# Annotated variants of a minibinder against a FaeA/PapI family transcriptional regulator

The target is a FaeA/PapI family transcriptional regulator from *Streptomyces*.

Target sequence: MIPSDTRLALIDRATDLVGSHRISPTVLTAFVRHLRRCDLDVREWHLTDDFAASAGMTHYQARPALAQLVHTGLVERTAIQRRINRQDRRLIAYRLAPHDAQEGAGQ

Starting binder sequence: DDDDDEDDDDDDDDGDVRAVRRLRRLLRRARDPPIAAIVADYIKAKAPSKSKAELERFARFLEFLAEHVYPPNRELRRPLRRYIRRIRRRIRRQ

A model of the two together, with the target as the first chain:
């Protein structure tokens, strides 16, 4: 129940943002494609390439799409530290905003 | 190929139910779009809305699907466009 209602609410929010020209129709489509791959309870972090793969776009298309989603509050952004090939790397990661944060998307 | 084929579909509640059922069936059979299940659930949830504002949002979402997600899919394009026209008629009658 709640995970399904959360996805519907996110689609409603994103559709309103297209109507107010806060995100593009292409970004809406990418977001909805990505929602299928997301676990709303775990809210795992995704790298830009993870989003690009699930949304069906290139890395370069994904960067501005994620920027719009973060700016409008549909997606959170953070820096994470990951050990890759025995080196610590600082990576930028994204996840769906929590349910309570949806009310702040107008910021 | 006739994108503007108009049926004399019932505008009553039974016609709405049949239209939604047909669209959801076609979406599930598409099997390709990774969003098909979410879209089918969204249509089921929004189709009974009585709010003009909600119906306008619903129609806008369906129009974006037709233009950006399913434009090459002929099996979905005509039924989706027909359903959008049905929703737009409901909006006008409110």
């Amino acid at each position: 129940m709640i995970p399904s209602d959360t996805r519907l609410a996110l689609i409603d929010r994103a559709t309103d943002l297209v109507g107010s020209h806060r995100i593009s129709p292409t970004v809406l489509t990418a977001f909805v494609r990505h929602l299928r791959r997301c676990d709303l309870d775990v809210r795992e972090w995704h790298l830009t390439d993870d989003f690009a793969a699930s949304a069906g776009m290139t890395h370069y298309q994904a960067r501005p799409a994620l920027a719009q989603l973060v700016h409008t509050g549909l997606v959170e952004r953070t820096a994470i530290q990951r050990r890759i090939n025995r080196q610590d790397r600082r990576l930028i990661a994204y996840r769906l905003a929590p349910h309570d944060a949806q009310e702040g998307a107008g910021q | 190929d006739d994108d503007d084929d108009e049926d004399d579909d019932d505008d009553d509640d039974d016609g709405d139910v049949r239209a939604v059922r047909r669209l959801r069936r076609l979406l599930r059979r598409a099997r390709d779009p990774p969003i098909a299940a979410i879209v089918a659930d969204y249509i089921k949830a929004k189709a009974p809305s009585k709010s003009k504002a909600e119906l306008e949002r619903f129609a806008r979402f369906l129009e974006f699907l037709a233009e950006h997600v399913y434009p090459p899919n002929r099996e979905l394009r005509r039924p989706l466009r027909r359903y959008i026209r049905r929703i737009r008629r409901r909006i006008r009658r409110q």

Structures and binding effects alike were computed with a model, not measured in the laboratory.

## Asp5Glu

The Asp5Glu variant probably bound the target worse than the working design, which at this point was simply the starting binder. Residue 5 sits in the binder's acidic N-terminal loop, where aspartate had no steady contact with the target. Glutamate keeps the negative charge and is slightly longer, but the model could not place it reliably. The contacts therefore do not explain the loss. The mutation was dropped.

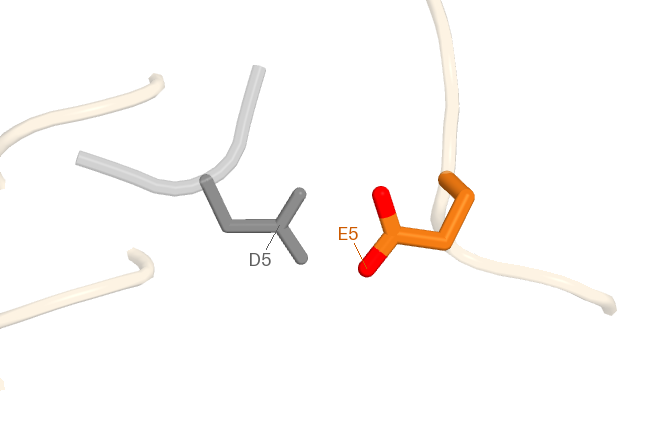
Close-up of Asp5Glu laid onto the working design's pose, with the old side chain gray and the new one orange; target residues would be blue, but none is close enough to be drawn. Throughout, dashed lines are the polar contacts of just the one model drawn; only those that persist from model to model count as bonds in the text.

## Lys46Gln

Lys46Gln, compared with the working design, was predicted to be worse. Lys46, on the binder's second helix, had formed a salt bridge with the target's Asp12. Glutamine is polar but uncharged, and it made no steady contact with the target.

The whole pose also shifted. The binder's Asp32, Asp41 and Arg60 gained salt bridges with the target's Arg33, Arg36 and Asp12, respectively. Meanwhile, the binder's Tyr42 lost its hydrogen bond to Asp12, and its Phe64 no longer packed against the target's Val18. The new salt bridges apparently did not make up for what was lost, perhaps because Asp12 was better served by the original lysine. The working design kept Lys46.

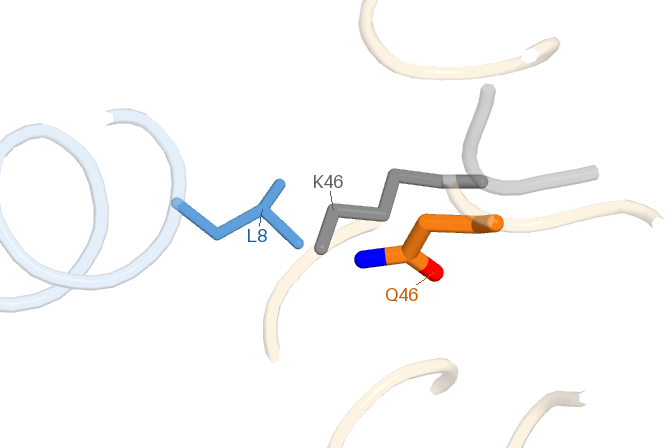
Close-up of Lys46Gln, with the old binder laid onto the new pose and the target's Leu8 drawn.

## Phe61Ile

The binder bearing Phe61Ile was predicted to engage the target far less tightly than the working design did. Phe61 lies on the binder's third helix and packed against the target's Ile11 and Val32, a greasy patch. Isoleucine is also nonpolar, but it is smaller and has no aromatic ring. Its position was too uncertain to read new contacts from. The likely cost was the ring's broad nonpolar surface. Phe61 stayed.

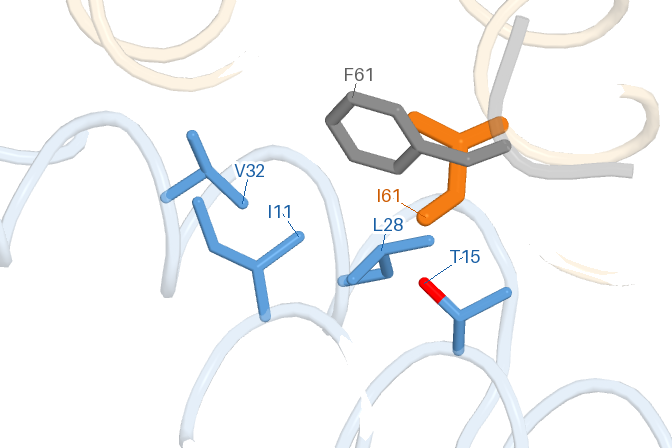
Close-up of Phe61Ile laid onto the working design's pose, with the target's Ile11, Thr15, Leu28 and Val32 drawn.

## His68Phe

The His68Phe variant probably bound the target worse than the working design. His68, further along the third helix, rested against the target's Pro25. Phenylalanine is larger and more hydrophobic, which might seem suited to a proline neighbor, yet the model gave no dependable placement for it. The known contacts leave the reason open. His68 was retained.

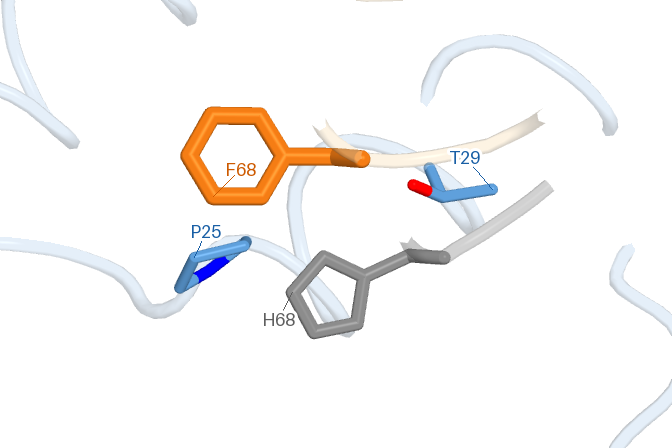
Close-up of His68Phe, with the target's Pro25 and Thr29 drawn.

## Arg60Ser

Arg60Ser, compared with the working design, was predicted to be far worse. Arg60 is on the third helix, where its long side chain packed against the target's Thr15. Serine is much shorter and carries no charge, and its contacts could not be determined with confidence. The loss of reach probably mattered, since a small side chain has little surface to offer Thr15. The working design went forward unchanged.

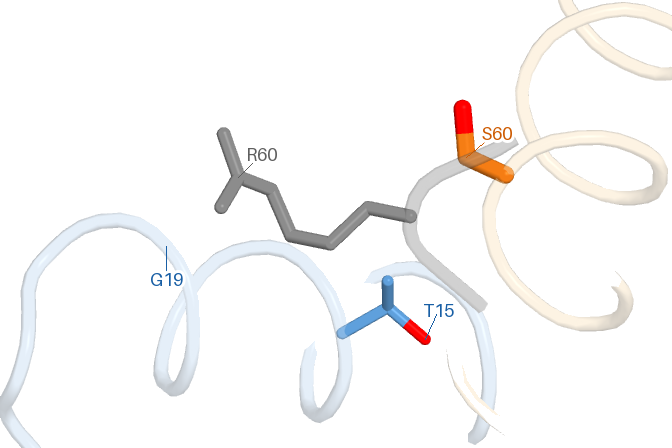
Close-up of Arg60Ser, with the target's Thr15 and Gly19 drawn.

## Phe61Met

The binder bearing Phe61Met was predicted to engage the target far less tightly than the working design did. This mutation returned to the third-helix position facing the target's Ile11 and Val32. Methionine is long, flexible and nonpolar, but not aromatic. No trustworthy contacts emerged for it. As with isoleucine, hydrophobicity without a ring was apparently not enough. Phenylalanine remained.

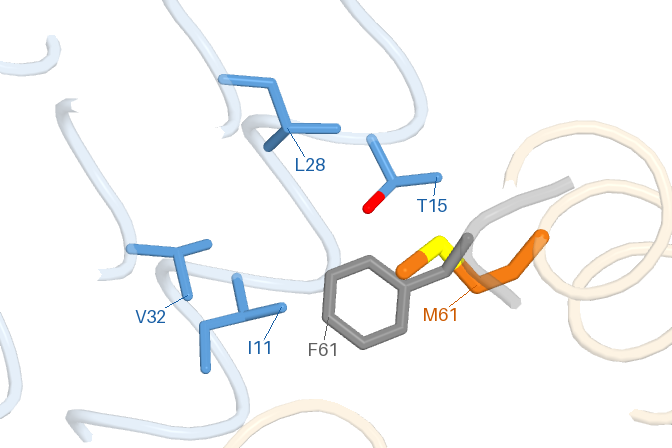
Close-up of Phe61Met, with the target's Ile11, Thr15, Leu28 and Val32 drawn.

## Arg57Trp

The Arg57Trp variant probably bound the target far worse than the working design. Arg57, on the third helix, packed against the target's Asp12, Thr15 and Asp16 and formed a salt bridge with Asp16. Tryptophan offers a large aromatic surface but no positive charge, and the model was unsure where it would go. The likely problem was the lost charge beside acidic residues. Arg57 was kept.

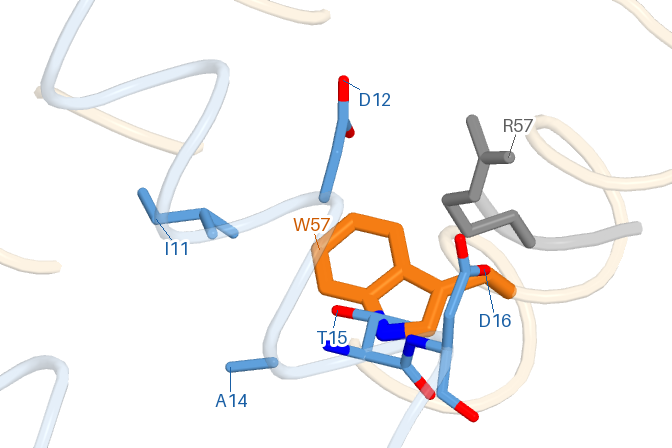
Close-up of Arg57Trp laid onto the working design's pose, with the target's Ile11, Asp12, Ala14, Thr15 and Asp16 drawn.

## Lys46Tyr

Lys46Tyr, compared with the working design, was predicted to be worse. This second-helix lysine held the salt bridge with the target's Asp12. Tyrosine is bulkier and aromatic, with a polar hydroxyl but no positive charge, and its modelled position was unreliable. Like glutamine before it, it could not replace the lysine's charge, which may be why it fell short. The working design still carried Lys46.

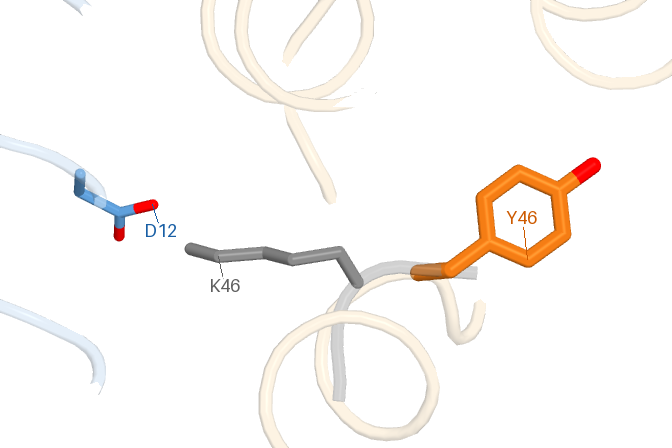
Close-up of Lys46Tyr laid onto the working design's pose, with the target's Asp12 drawn.

## Arg57Tyr

The binder bearing Arg57Tyr was predicted to engage the target far less tightly than the working design did. In place of arginine's packing and its salt bridge with the target's Asp16, tyrosine brought a ring and a neutral hydroxyl. Its new contacts could not be resolved. The result fits the inference drawn from tryptophan: an aromatic side chain does not stand in for positive charge here. The mutation was not carried forward.

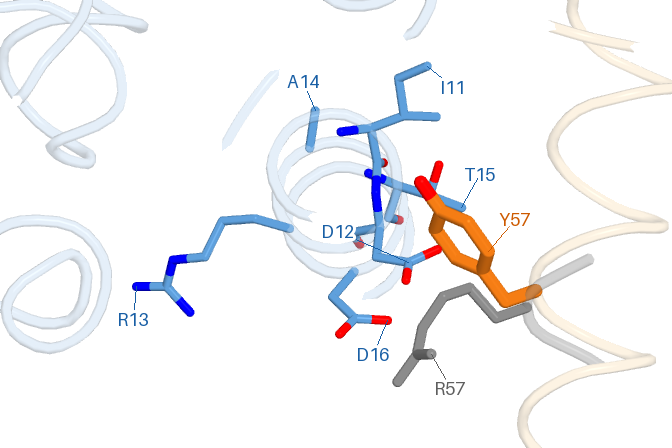
Close-up of Arg57Tyr laid onto the working design's pose, with the target's Ile11, Asp12, Arg13, Ala14, Thr15 and Asp16 drawn.

## Phe61Leu

The Phe61Leu variant probably bound the target far worse than the working design. Leucine is nonpolar, like the phenylalanine that packed against the target's Ile11 and Val32, but it is smaller and lacks the ring. The model did not settle on a firm placement. The missing aromatic surface again seems the likeliest cause. Phe61 stayed in place.

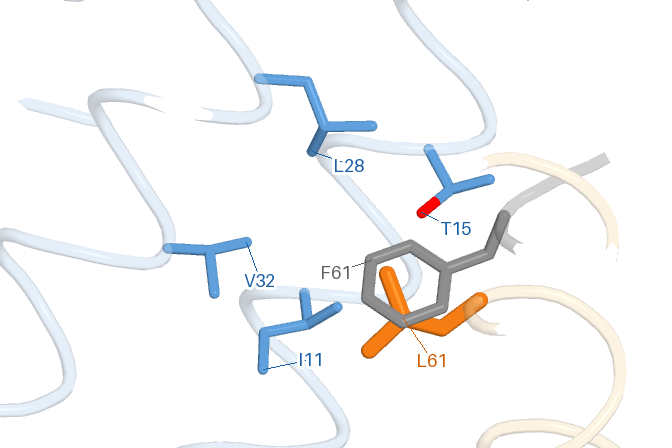
Close-up of Phe61Leu, with the target's Ile11, Thr15, Leu28 and Val32 drawn.

## Phe61Tyr

Phe61Tyr, compared with the working design, was predicted to be far worse. Tyrosine keeps the aromatic ring and adds only a hydroxyl, making it the closest mimic of phenylalanine tried at this position. Even so, its placement was not dependable. A polar group facing the nonpolar Ile11 and Val32 of the target may have been poorly tolerated, which would mean that a ring alone is not sufficient. The working design was unchanged.

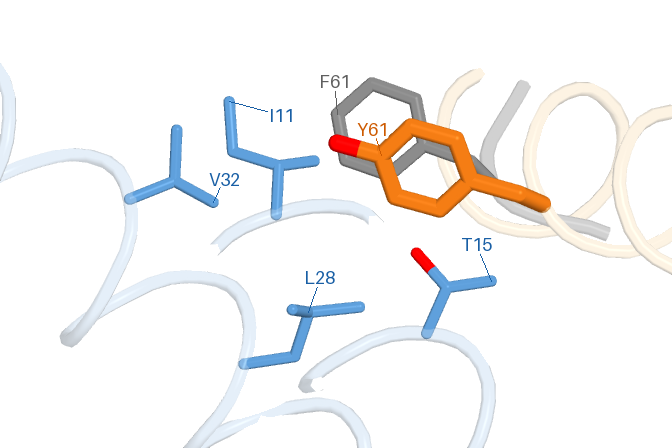
Close-up of Phe61Tyr, with the target's Ile11, Thr15, Leu28 and Val32 drawn.

## Phe64Val

The binder bearing Phe64Val was predicted to engage the target far more tightly than the working design did. Phe64, on the third helix, had packed against the target's Val18, Pro25 and Leu28. The smaller valine kept Pro25 and Leu28 but gave up Val18.

Contacts appeared elsewhere: the binder's Phe61 packed against the target's Leu28, its Ala45 against Leu8, and its Asp32 formed a salt bridge with Arg33. A smaller side chain at position 64 may have let the surrounding interface fit together better. Phe64Val became part of the working design.

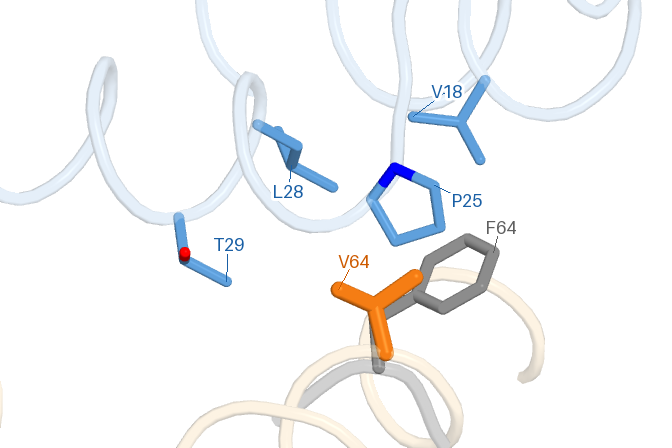
Close-up of Phe64Val, with the target's Val18, Pro25, Leu28 and Thr29 drawn.

## Phe61Ile, with Val64 in place

The Phe61Ile variant probably bound the target far worse than the working design, which now carried Val64. In this setting Phe61 packed against the target's Ile11 and Leu28. Isoleucine, smaller and without a ring, again had no reliable modelled position. The smaller neighbor at position 64 evidently did not remove the predicted need for phenylalanine. The mutation was set aside, and Val64 remained.

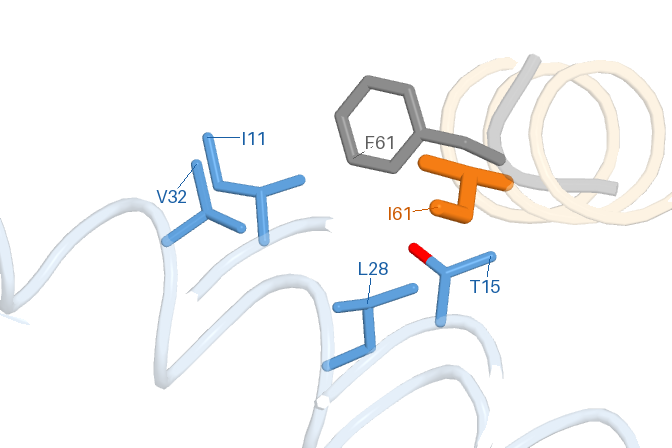
Close-up of Phe61Ile laid onto the working design's pose, with the target's Ile11, Thr15, Leu28 and Val32 drawn.

## Pro72Asp

Pro72Asp, compared with the working design, was predicted to be better. Residue 72 lies in a loop after the third helix. Neither the original proline nor the negatively charged aspartate made a steady contact with the target, so the contacts do not explain the gain. Pro72Asp joined Phe64Val in the working design.

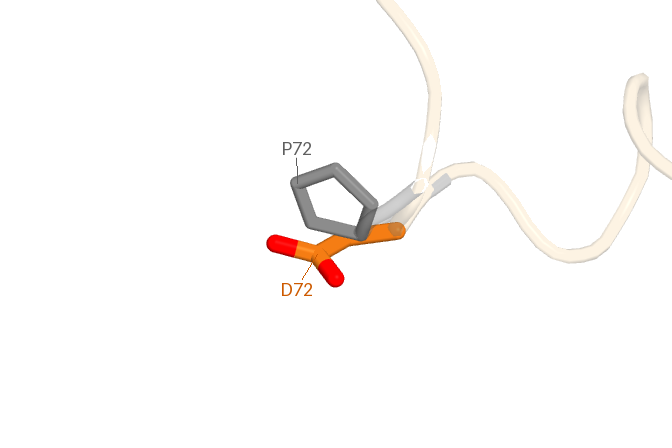
Close-up of Pro72Asp, with no target residue close enough to be drawn.

## Arg57Ser

The binder bearing Arg57Ser was predicted to engage the target far less tightly than the working design did. Arg57 now formed salt bridges with both Asp12 and Asp16 of the target while packing against them and Thr15. Serine, short and neutral, made only marginal contact with Asp12. The binder's Ile38 also lost its packing against the target's Leu35. Losing the positive charge is the likely main cost, as it would be for tryptophan and tyrosine. Arg57 was kept.

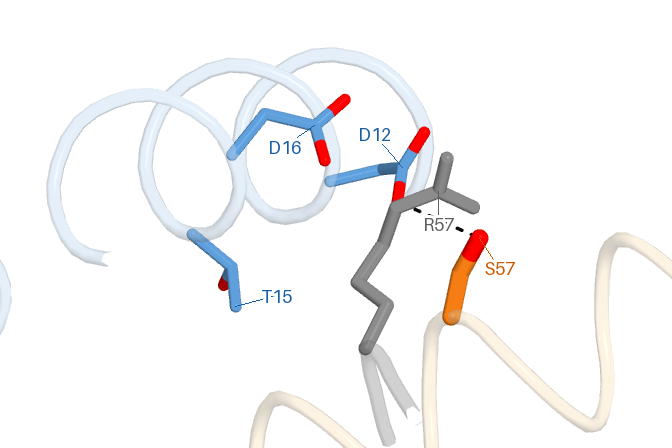
Close-up of Arg57Ser, with the target's Asp12, Thr15 and Asp16 drawn.

## Tyr42Trp

The Tyr42Trp variant probably bound the target far worse than the working design. Tyr42, on the second helix, packed against the target's Leu8 and Ile11 and made a hydrogen bond to Asp12. Tryptophan is larger and lacks the hydroxyl; it kept only a slight touch on Leu8.

Nearby, the binder's Ile38 gained Ile11 but lost Leu35, and its Ala45 lost Leu8. The missing hydrogen bond and reduced packing plausibly account for the drop. The working design kept Tyr42.

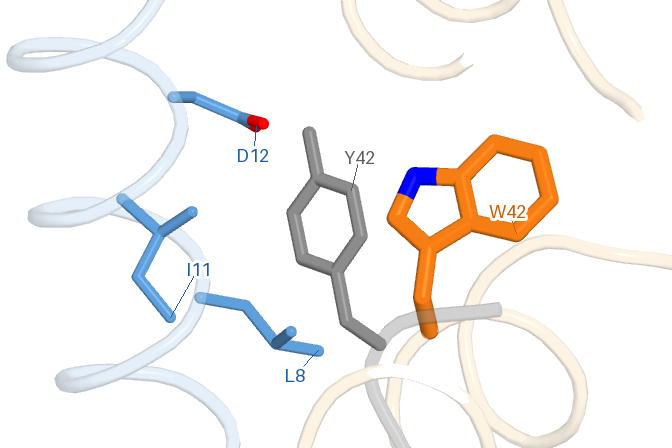
Close-up of Tyr42Trp, with the target's Leu8, Ile11 and Asp12 drawn.

## The overall best design

The best design carried Phe64Val and Pro72Asp and was predicted to bind far better than the starting binder.

Final binder sequence: DDDDDEDDDDDDDDGDVRAVRRLRRLLRRARDPPIAAIVADYIKAKAPSKSKAELERFARFLEVLAEHVYPDNRELRRPLRRYIRRIRRRIRRQ

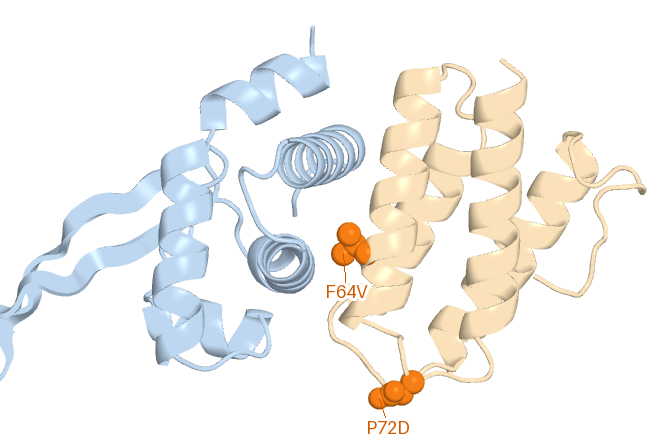
The whole final complex, with the target pale blue, the binder pale orange, and the side chains that differ from the start shown as orange spheres.

## What this target wants from a binder

The predictions favor a binder whose second and third helices combine positive charge with well-fitted nonpolar packing. Position 57 calls for arginine opposite the target's Asp12 and Asp16; neutral replacements, whether large or small, were all disfavored. Position 46 favors lysine for Asp12, and position 60 favors arginine over serine near Thr15.

Position 61 favors phenylalanine: the nonaromatic replacements and the more polar tyrosine all fell far short. Position 42 favors tyrosine, which pairs packing on Leu8 and Ile11 with a hydrogen bond to Asp12. Position 64 favors the smaller valine over phenylalanine against Pro25 and Leu28, so more bulk is not always better. At position 68, histidine was preferred to phenylalanine, for reasons that remain unclear.

The binder's Ile35, Ile38, Ala45 and Val69 also pack against the target in the final model, but no replacements were tried there. Positions 5 and 72 show that residues without steady target contacts can still shift a prediction, so they deserve testing rather than assumptions. Above all, the predictions advise against removing positive charge near Asp12 and Asp16, or trading away the aromatic, nonpolar side chain at position 61.